Scientist: The target is the ribosomal silencing factor RsfS from Chloroflexota: MSKEVNQTELKDRDLEELARFAAEIVSDSFASDILLLNISNKSAFTDFMIILTVDSSRQMSAVAEDLEIEMKSKGINKFRKEGAANSGWVVVDFGDIVVHLFGKDEREYYALDDIWSGAQQLLRIQ

The starting binder is a nanobody of 114 residues: QVQLVESGGGLVQVGGSLRLSCVVSGSISDLYVIGWYRQAPGKRREMVADITSRDRTNYAGSVKGRFTISRDNAKKTSYLQMNNVKPEDTGVYYCRLIIYSVYWGQGTQVTVSS

Computed backbone of the complex, before any changes:
């Protein structure tokens, strides 16, 4: 096996551990209905997706900030954030891990759970 | 890479109609969630309309009943039909695609004149 193949396999395990860490962060910040998906076989662009529900715009902002802070503590300093908390949908894009924060009504409306229903579910937290 | 290209903008008279198109290219097979946003000079970018993978639609109150969003997955294209346009509809119109992350087009100018 080449060096590059071994490094890719090690990176994949590190990324899954990081994605599980991100799911734990949002759970510890009291987000609900947290779903962690491995979409690496469905997407050429990112490997893991987290979908979660918050009850208010204040909670959405708080969860997103906690996620940013704690991911930074793991050396993940680059990210892109899209949306506003009062819109009920915020995306925090760390590249290989993308986190979708939804209000309850917005999660039902946009139905990303259904879009990615064929992806490997690694974790579900109520 | 996912790329979005808007077209169909231009000058339109008050009360007139215009149809915008957003063509998506790249390694995707479906439009998932696609929407239209606009930005007038000196204002924030605001949502105009979006359409989900299940063809559910949502509209800003200021355009409801006048604009219609649609999509054609075979052509990887979203359309925004703008009817009965008003001066406040002037701005740069952007399409936004959400699949695993968020993607934006470069925008197309719409100018409503009397």
């Amino acid at each position: 096996m080449s060096k590059e193949v071994n490094q890719t396999e090690l990176k994949d395990r590190d990324l899954e551990e990081l994605a599980r860490f991100a799911a734990e962060i949002v759970s510890d910040s009291f987000a609900s209905d947290i779903l962690l998906l491995n979409i690496s076989n469905k997407s050429a662009f990112t490997d893991f997706m987290i979908i979660l529900t918050v009850d208010s715009s204040r909670q959405m902002s708080a969860v997103a900030e906690d996620l940013e802070i704690e991911m930074k503590s793991k050396g993940i300093n680059k990210f892109r954030k899209e949306g506003a908390a009062n819109s009920g949908w915020v995306v925090v894009d760390f590249g290989d891990i993308v986190v979708h924060l939804f209000g309850k009504d917005e999660r039902e409306y946009y139905a990303l759970d259904d879009i990615w229903s064929g992806a490997q579910q690694l974790l579900r937290i109520q | 890479q996912v790329q979005l290209v808007e077209s169909g903008g231009g000058l339109v008279q008050v009360g007139g109609s215009l149809r915008l198109s957003c063509v998506v290219s790249g390694s995707i097979s479906d439009l998932y969630v696609i929407g239209w946003y606009r930005q007038a000079p000196g204002k924030r970018r605001e949502m105009v309309a979006d359409i989900t993978s299940r063809d559910r639609t949502n509209y800003a109150g200021s355009v409801k009943g006048r604009f219609t969003i649609s999509r054609d997955n075979a052509k990887k294209t979203s359309y925004l039909q703008m009817n009965n346009v008003k001066p406040e509809d002037t701005g740069v119109y952007y399409c936004r695609l959400i699949i695993y992350s968020v993607y934006w087009g470069q925008g197309t100018q719409v100018t409503v004149s009397s």

How does it sit on the target?

Colleague: Its CDR2 loop lies against a largely helical stretch bearing target Tyr109, Tyr110, Asp114 and Ile115. CDR3 crosses the target's strands at Trp89, Val91 and Val98, and reaches a loop around Ser43. Numbering is sequential along each chain and follows no antibody scheme. All structures here are predicted, and the outcomes come from scoring their interfaces rather than from measurement.

Scientist: What happens with R54K and N58R in CDR2?

Colleague: The pair is predicted to be helpful, and this variant becomes the running best. Lys54 keeps the salt bridge to target Asp114, while Arg58, like the asparagine, rests against target Tyr109 and hydrogen-bonds to it through the backbone. These unchanged contacts do not explain the gain.

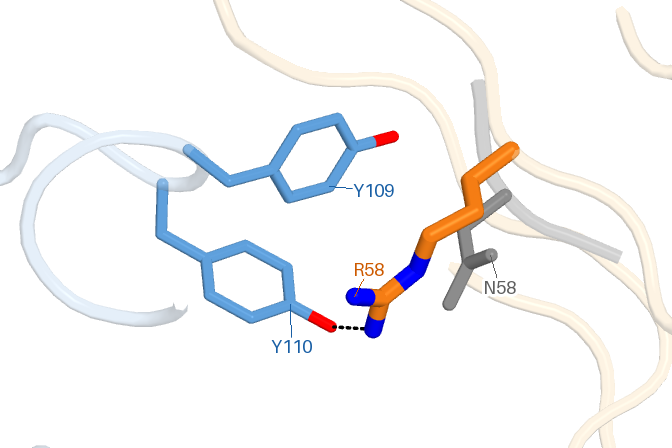
N58R beside target Tyr109 and Tyr110, with the old side chain gray, the new one orange and target residues blue. These views use one predicted model apiece and draw its polar contacts as dashes; a bond that most other predictions lack is treated as absent in the text.

Scientist: And I98T in CDR3?

Colleague: It is superior by the score and is carried forward. Both side chains touch target Trp89. Threonine keeps isoleucine's branched shape but is smaller and more polar, which may suit the space beside that ring.

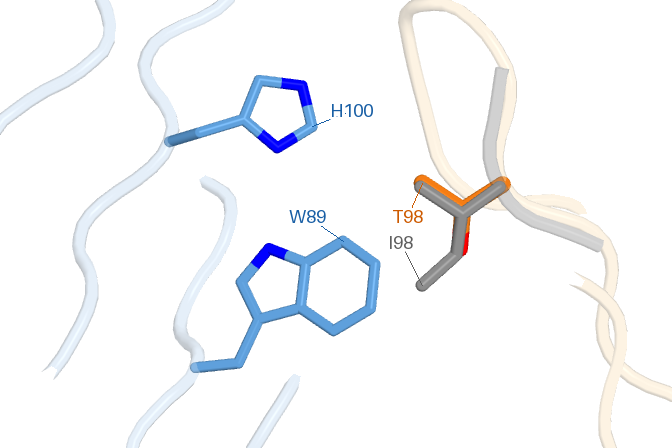
I98T near target Trp89 and His100.

Scientist: How does R56K in CDR2 fare?

Colleague: This substitution is predicted to be helpful and joins the running best. Lysine keeps the backbone hydrogen bond to target Tyr109, but gives up arginine's packing on that residue and its bond to the backbone of target Glu108. Those contacts seem dispensable, though losing them does not account for the improvement.

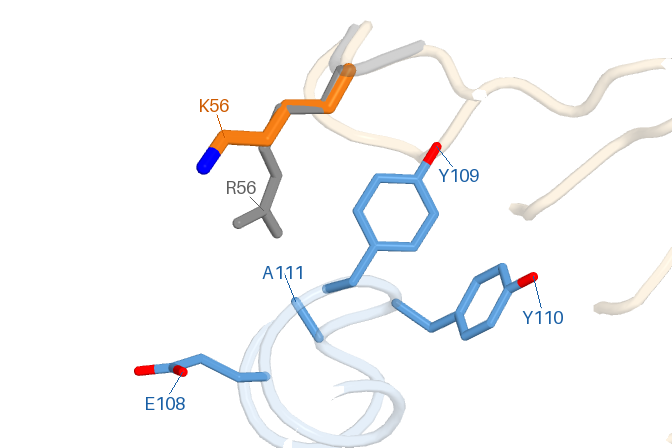
R56K alongside target Glu108, Tyr109 and Tyr110.

Scientist: What about D50G in CDR2 with I99L in CDR3?

Colleague: That variant is far inferior by the score and is dropped. It cannot be placed on the target with confidence. In the running best, Asp50 hydrogen-bonds to target Tyr109 and Tyr110, whereas Ile99 only grazes target Met49 and Trp116. Removing the carboxylate is the likelier cause, although the two substitutions are not separated.

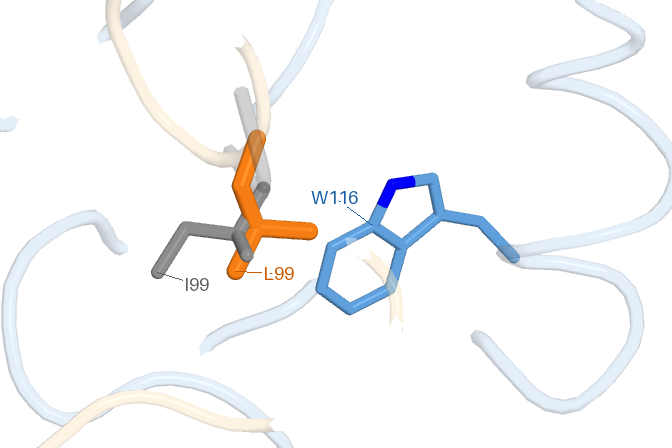
I99L next to target Trp116.

Scientist: Suppose K56Y is combined with T98D.

Colleague: The combination is predicted to be very harmful, so neither stays. Tyr56 retains the backbone bond to target Tyr109 and Asp98 still meets target Trp89, but binder Ser101 loses contact with target Val98. A charge beside the tryptophan may be costly to shield from water, though the bulky Tyr56 could also contribute.

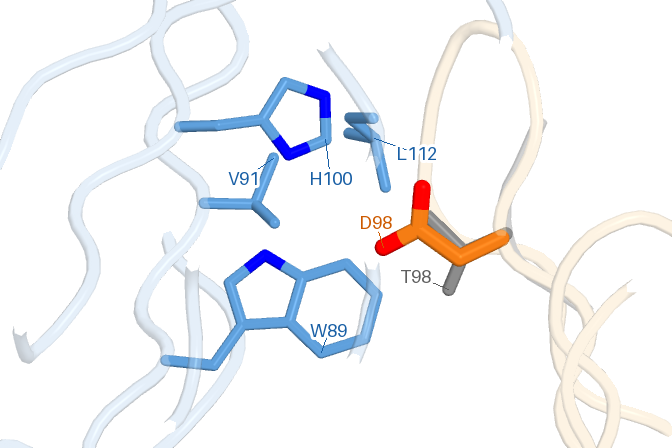
T98D among target Trp89, Val91, His100 and Leu112.

Scientist: What does Y100F do in CDR3?

Colleague: By the score it is inferior, and tyrosine stays. Binder Tyr100 lies against target Ile39, Ser43, Phe45, Thr46 and Trp116, with a backbone bond to target His100. Phenylalanine loses the Ile39 and Thr46 contacts, and a hydrogen bond that binder Arg58 makes to target Tyr110 in the running best also disappears. The hydroxyl may help the ring fit this partly polar site.

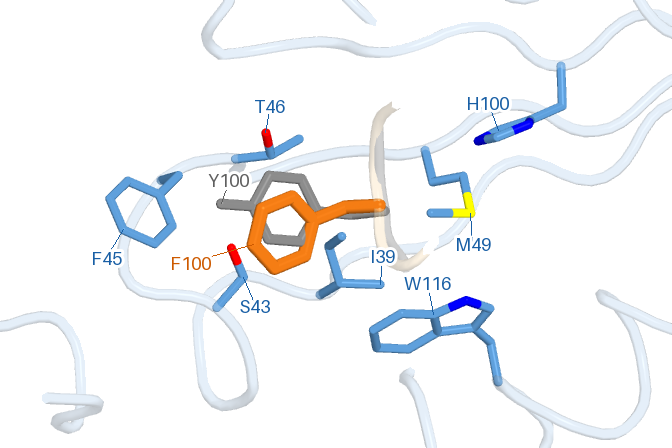
Y100F with target Ile39, Ser43, Phe45, Thr46 and Trp116.

Scientist: And Y100H at the same position?

Colleague: Histidine is predicted to be strongly harmful and is set aside. It gains a hydrogen bond to target Thr46 but no longer reaches target Ile39 or Ser43, and binder Arg58 again loses its bond to target Tyr110. Apparently a polar contact with Thr46 is not enough, and engaging Ser43 as well may matter.

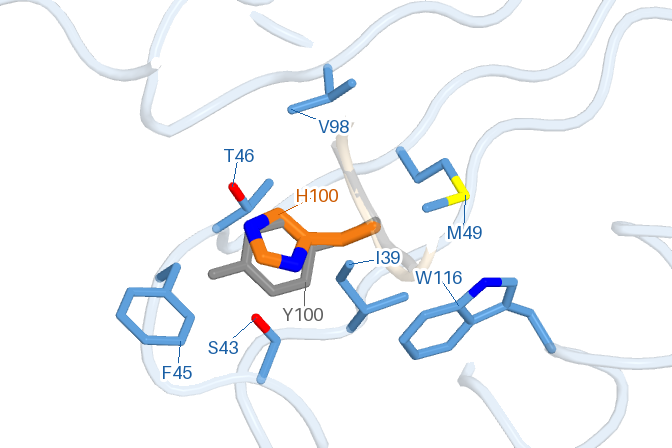
Y100H amid target Ile39, Ser43, Phe45, Thr46 and Trp116.

Scientist: Back in CDR2, what comes of D50R with T52G?

Colleague: The result is much inferior by the score and is discarded. No reliable binding arrangement emerges. Binder Asp50 and Thr52 both engage target Tyr109 and Tyr110, so putting a long cation at one position and removing the side chain at the other plausibly dismantles the seat for those rings.

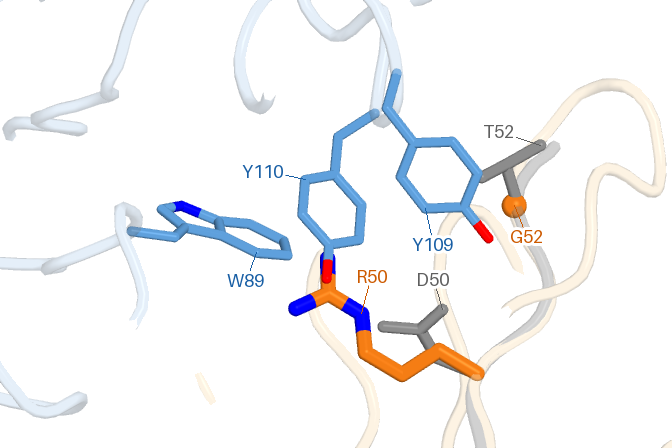
D50R and T52G laid onto the earlier design's pose, near target Trp89, Tyr109 and Tyr110.

Scientist: How about K54L and R58Y?

Colleague: Together they are predicted to be very harmful, and the running best stands. The variant's placement is uncertain. Leucine cannot replace Lys54's salt bridge to target Asp114, and tyrosine may not reproduce Arg58's contacts with target Tyr109 and Tyr110. Either substitution could be responsible.

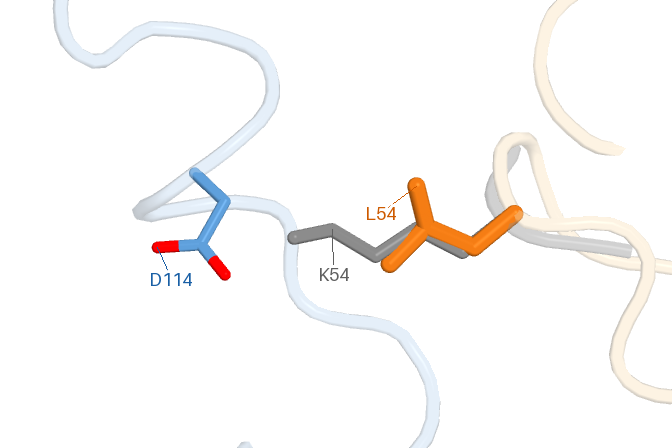
K54L overlaid on the earlier design's pose, beside target Asp114.

Scientist: What about V33I in CDR1 together with Y100D?

Colleague: This variant is superior by the score and becomes the running best. Ile33 keeps valine's contacts with target Trp89 and Tyr110 and extends to Ile115. Asp100 trades most of the aromatic packing for hydrogen bonds to target Ser43 and Thr46, whose hydroxyls are natural partners for a carboxylate, and keeps the backbone bond to target His100. Binder Trp104 also settles against target Glu82. Neither substitution can be credited alone.

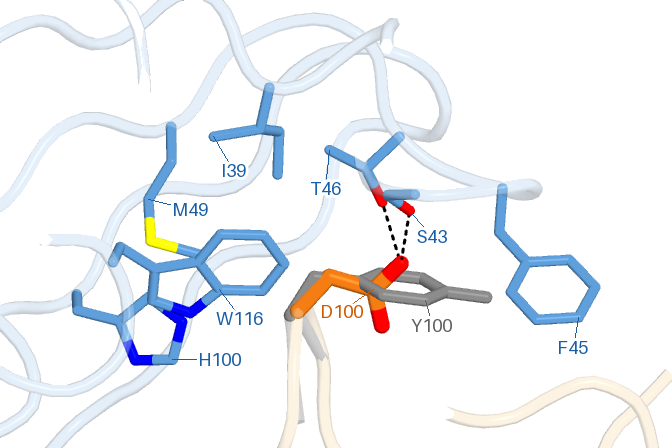
Y100D with target Ser43, Phe45, Thr46, His100 and Trp116.

Scientist: What if T98I restores the starting residue there?

Colleague: The reversal is predicted to be harmful, so threonine remains. Isoleucine still touches target Trp89, but binder Trp104 loses its packing against target Glu82. Threonine is thus preferred in two different backgrounds, though the Trp89 contact does not reveal why.

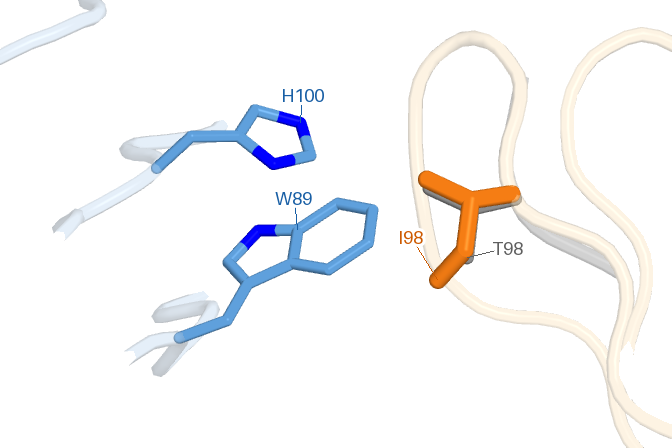
T98I beside target Trp89 and His100.

Scientist: And D30N in CDR1?

Colleague: It is predicted to be harmless, scoring about the same, and the running best is unchanged. Neither residue makes lasting contact with the target, which probably explains why removing the charge matters so little.

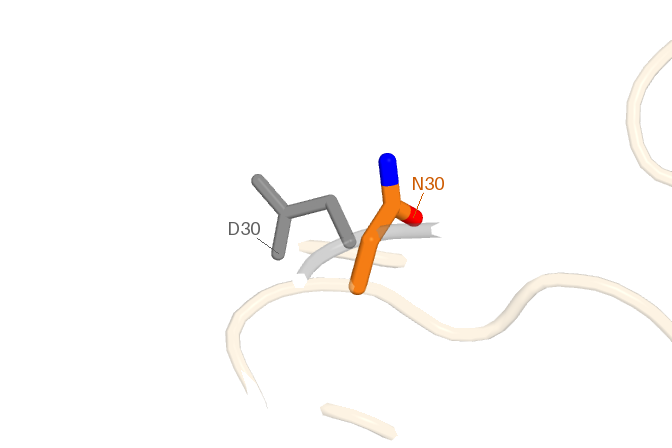
D30N, with no target residue close enough to draw.

Scientist: What do D50L, T52F and D100Q do together?

Colleague: They leave the design far inferior by the score and are not kept. The complex has no dependable pose. Leucine cannot make Asp50's hydrogen bonds to the target tyrosines, phenylalanine may crowd the rings that Thr52 touches, and glutamine changes the length and charge facing target Ser43 and Thr46. Their separate effects are unknown.

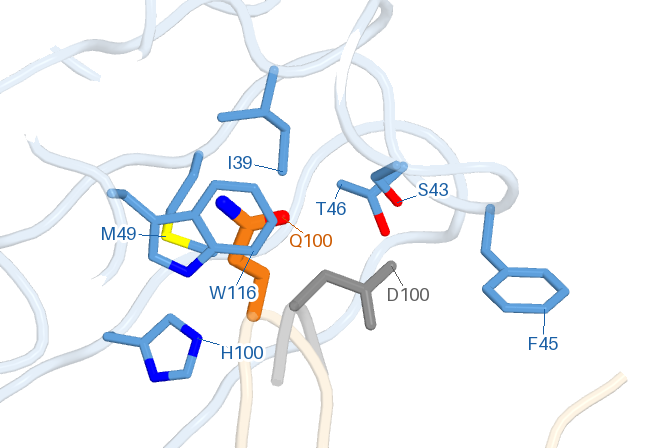
D100Q laid onto the earlier design's pose, near target Ser43, Phe45, Thr46 and His100.

Scientist: How does D50Y with S53N turn out?

Colleague: This CDR2 pair is predicted to be severely harmful and is dropped. Again the binder finds no convincing position. A large ring replacing Asp50 may collide with target Tyr109 and Tyr110, while asparagine brings a larger polar group to the spot where Ser53 meets the hydrophobic target Ile115.

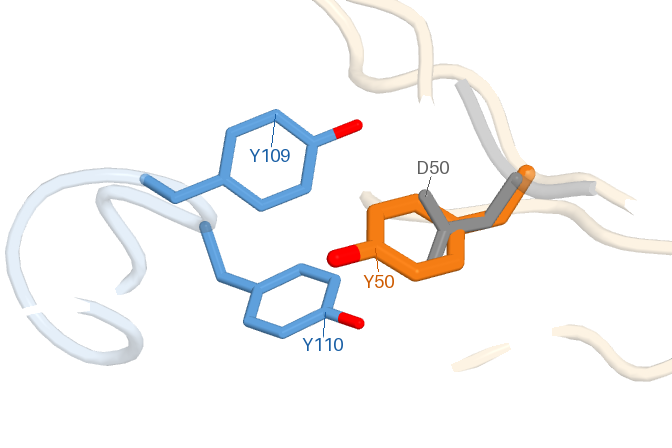
D50Y overlaid on the earlier design's pose, with target Tyr109 and Tyr110.

Scientist: What about D30N combined with I99F and S101T?

Colleague: The set is predicted to be helpful, and all three enter the running best. Phe99 keeps the backbone bond to target Trp116 and adds packing against it and Ile115. Thr101, like serine, hydrogen-bonds to target Arg80 and Asp93 and touches Val98. Binder Asn30 still has no steady partner, and Asp100 loses its contacts with target Thr46. The added hydrophobic packing is a plausible source of the gain, but no variant isolates it.

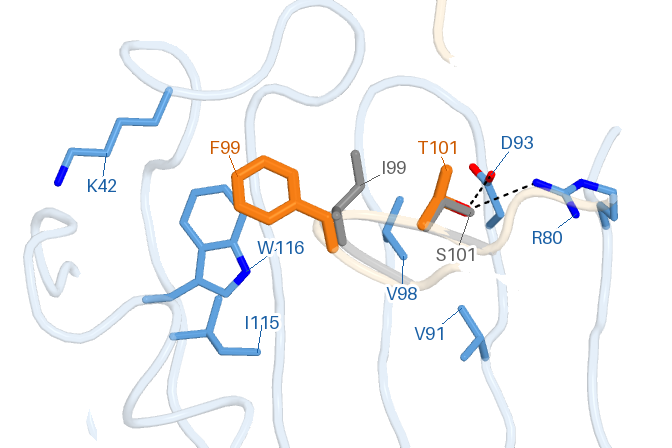
S101T and I99F with target Arg80, Asp93, Val98, Ile115 and Trp116.

Scientist: And D50Y paired with R96W in CDR3?

Colleague: By the score this variant is far inferior, and it is rejected. Its pose is unresolved. Binder Arg96 only brushes target Trp89 and Val91, and tryptophan may be too bulky there. Still, every variant that replaces Asp50 fails this way, suggesting its bonds to the target tyrosines matter, although it is never changed alone.

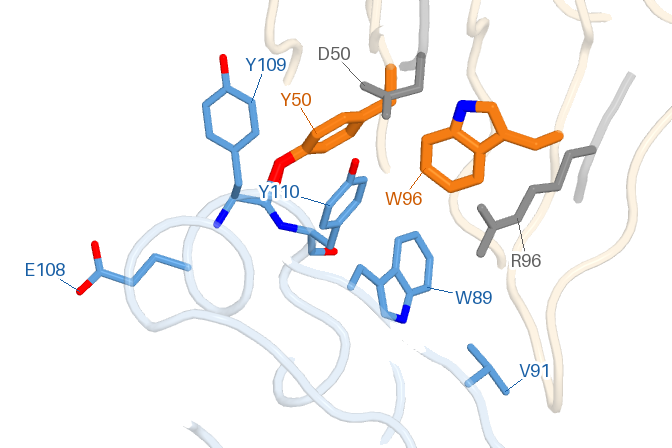
D50Y and R96W near target Trp89, Val91, Tyr109 and Tyr110.

Scientist: What follows from F99I with T101G?

Colleague: These substitutions are predicted to be harmful and are not adopted. Ile99 keeps the backbone bond but loses the ring's packing on target Ile115 and Trp116. Gly101 loses the bonds to target Arg80 and Asp93 and scarcely reaches Val98. Other contacts shift, with binder Tyr32 meeting target Ile115 and Asp100 regaining its bond to target Thr46, but these apparently do not compensate.

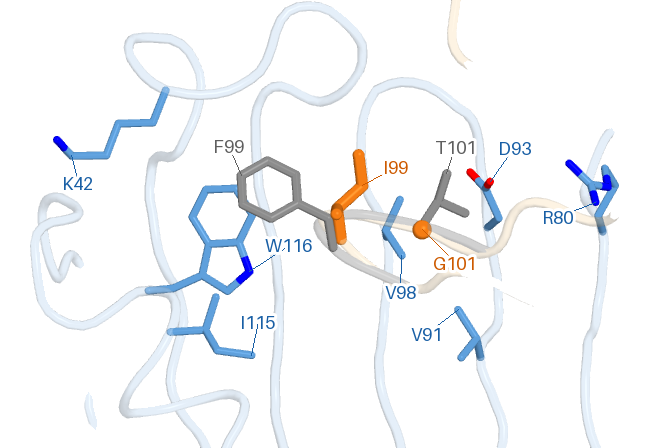
F99I and T101G with target Arg80, Asp93, Val98, Ile115 and Trp116.

Scientist: Which design is best overall?

Colleague: The one carrying D30N, V33I, R54K, R56K, N58R, I98T, I99F, Y100D and S101T. It is far superior to the start by the score, and its interface is predicted with confidence. Its sequence is: QVQLVESGGGLVQVGGSLRLSCVVSGSISNLYIIGWYRQAPGKRREMVADITSKDKTRYAGSVKGRFTISRDNAKKTSYLQMNNVKPEDTGVYYCRLTFDTVYWGQGTQVTVSS

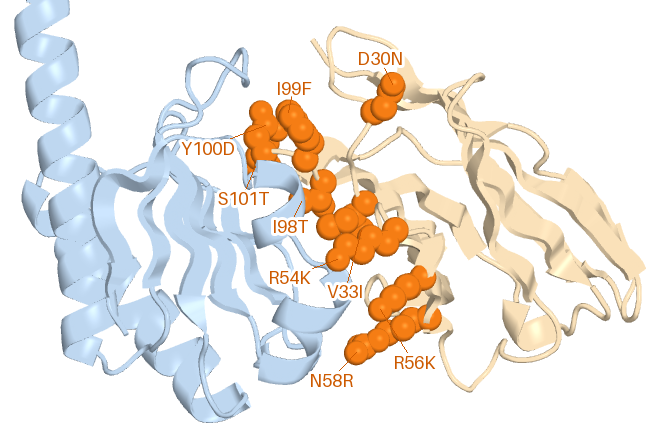
The whole final complex, with the target pale blue, the binder pale orange and side chains that differ from the start as orange spheres.

Scientist: So what does this target want from a binder?

Colleague: In CDR2, the predictions favor Asp50 and a compact Thr52 against target Tyr109 and Tyr110, backbone bonds from Lys56 and Arg58 to target Tyr109, and a positive residue at 54 opposite target Asp114. They favor hydrophobic Ile33 and aromatic Phe99 over the surface formed by target Trp89, Ile115 and Trp116, with threonine preferred to isoleucine at binder position 98.

At binder position 100, they favor tyrosine over phenylalanine or histidine, and also accept aspartate bonding to target Ser43, at least alongside Ile33. A small hydroxyl side chain at 101 suits target Arg80 and Asp93, while binder Val102 and Trp104 cover target Glu82.

On the evidence of combined substitutions, the changes to avoid are replacing Asp50, putting glycine or a large ring at 52, removing the charge at 54, placing an acid at 98, and stripping away the ring at 99 and the hydroxyl at 101.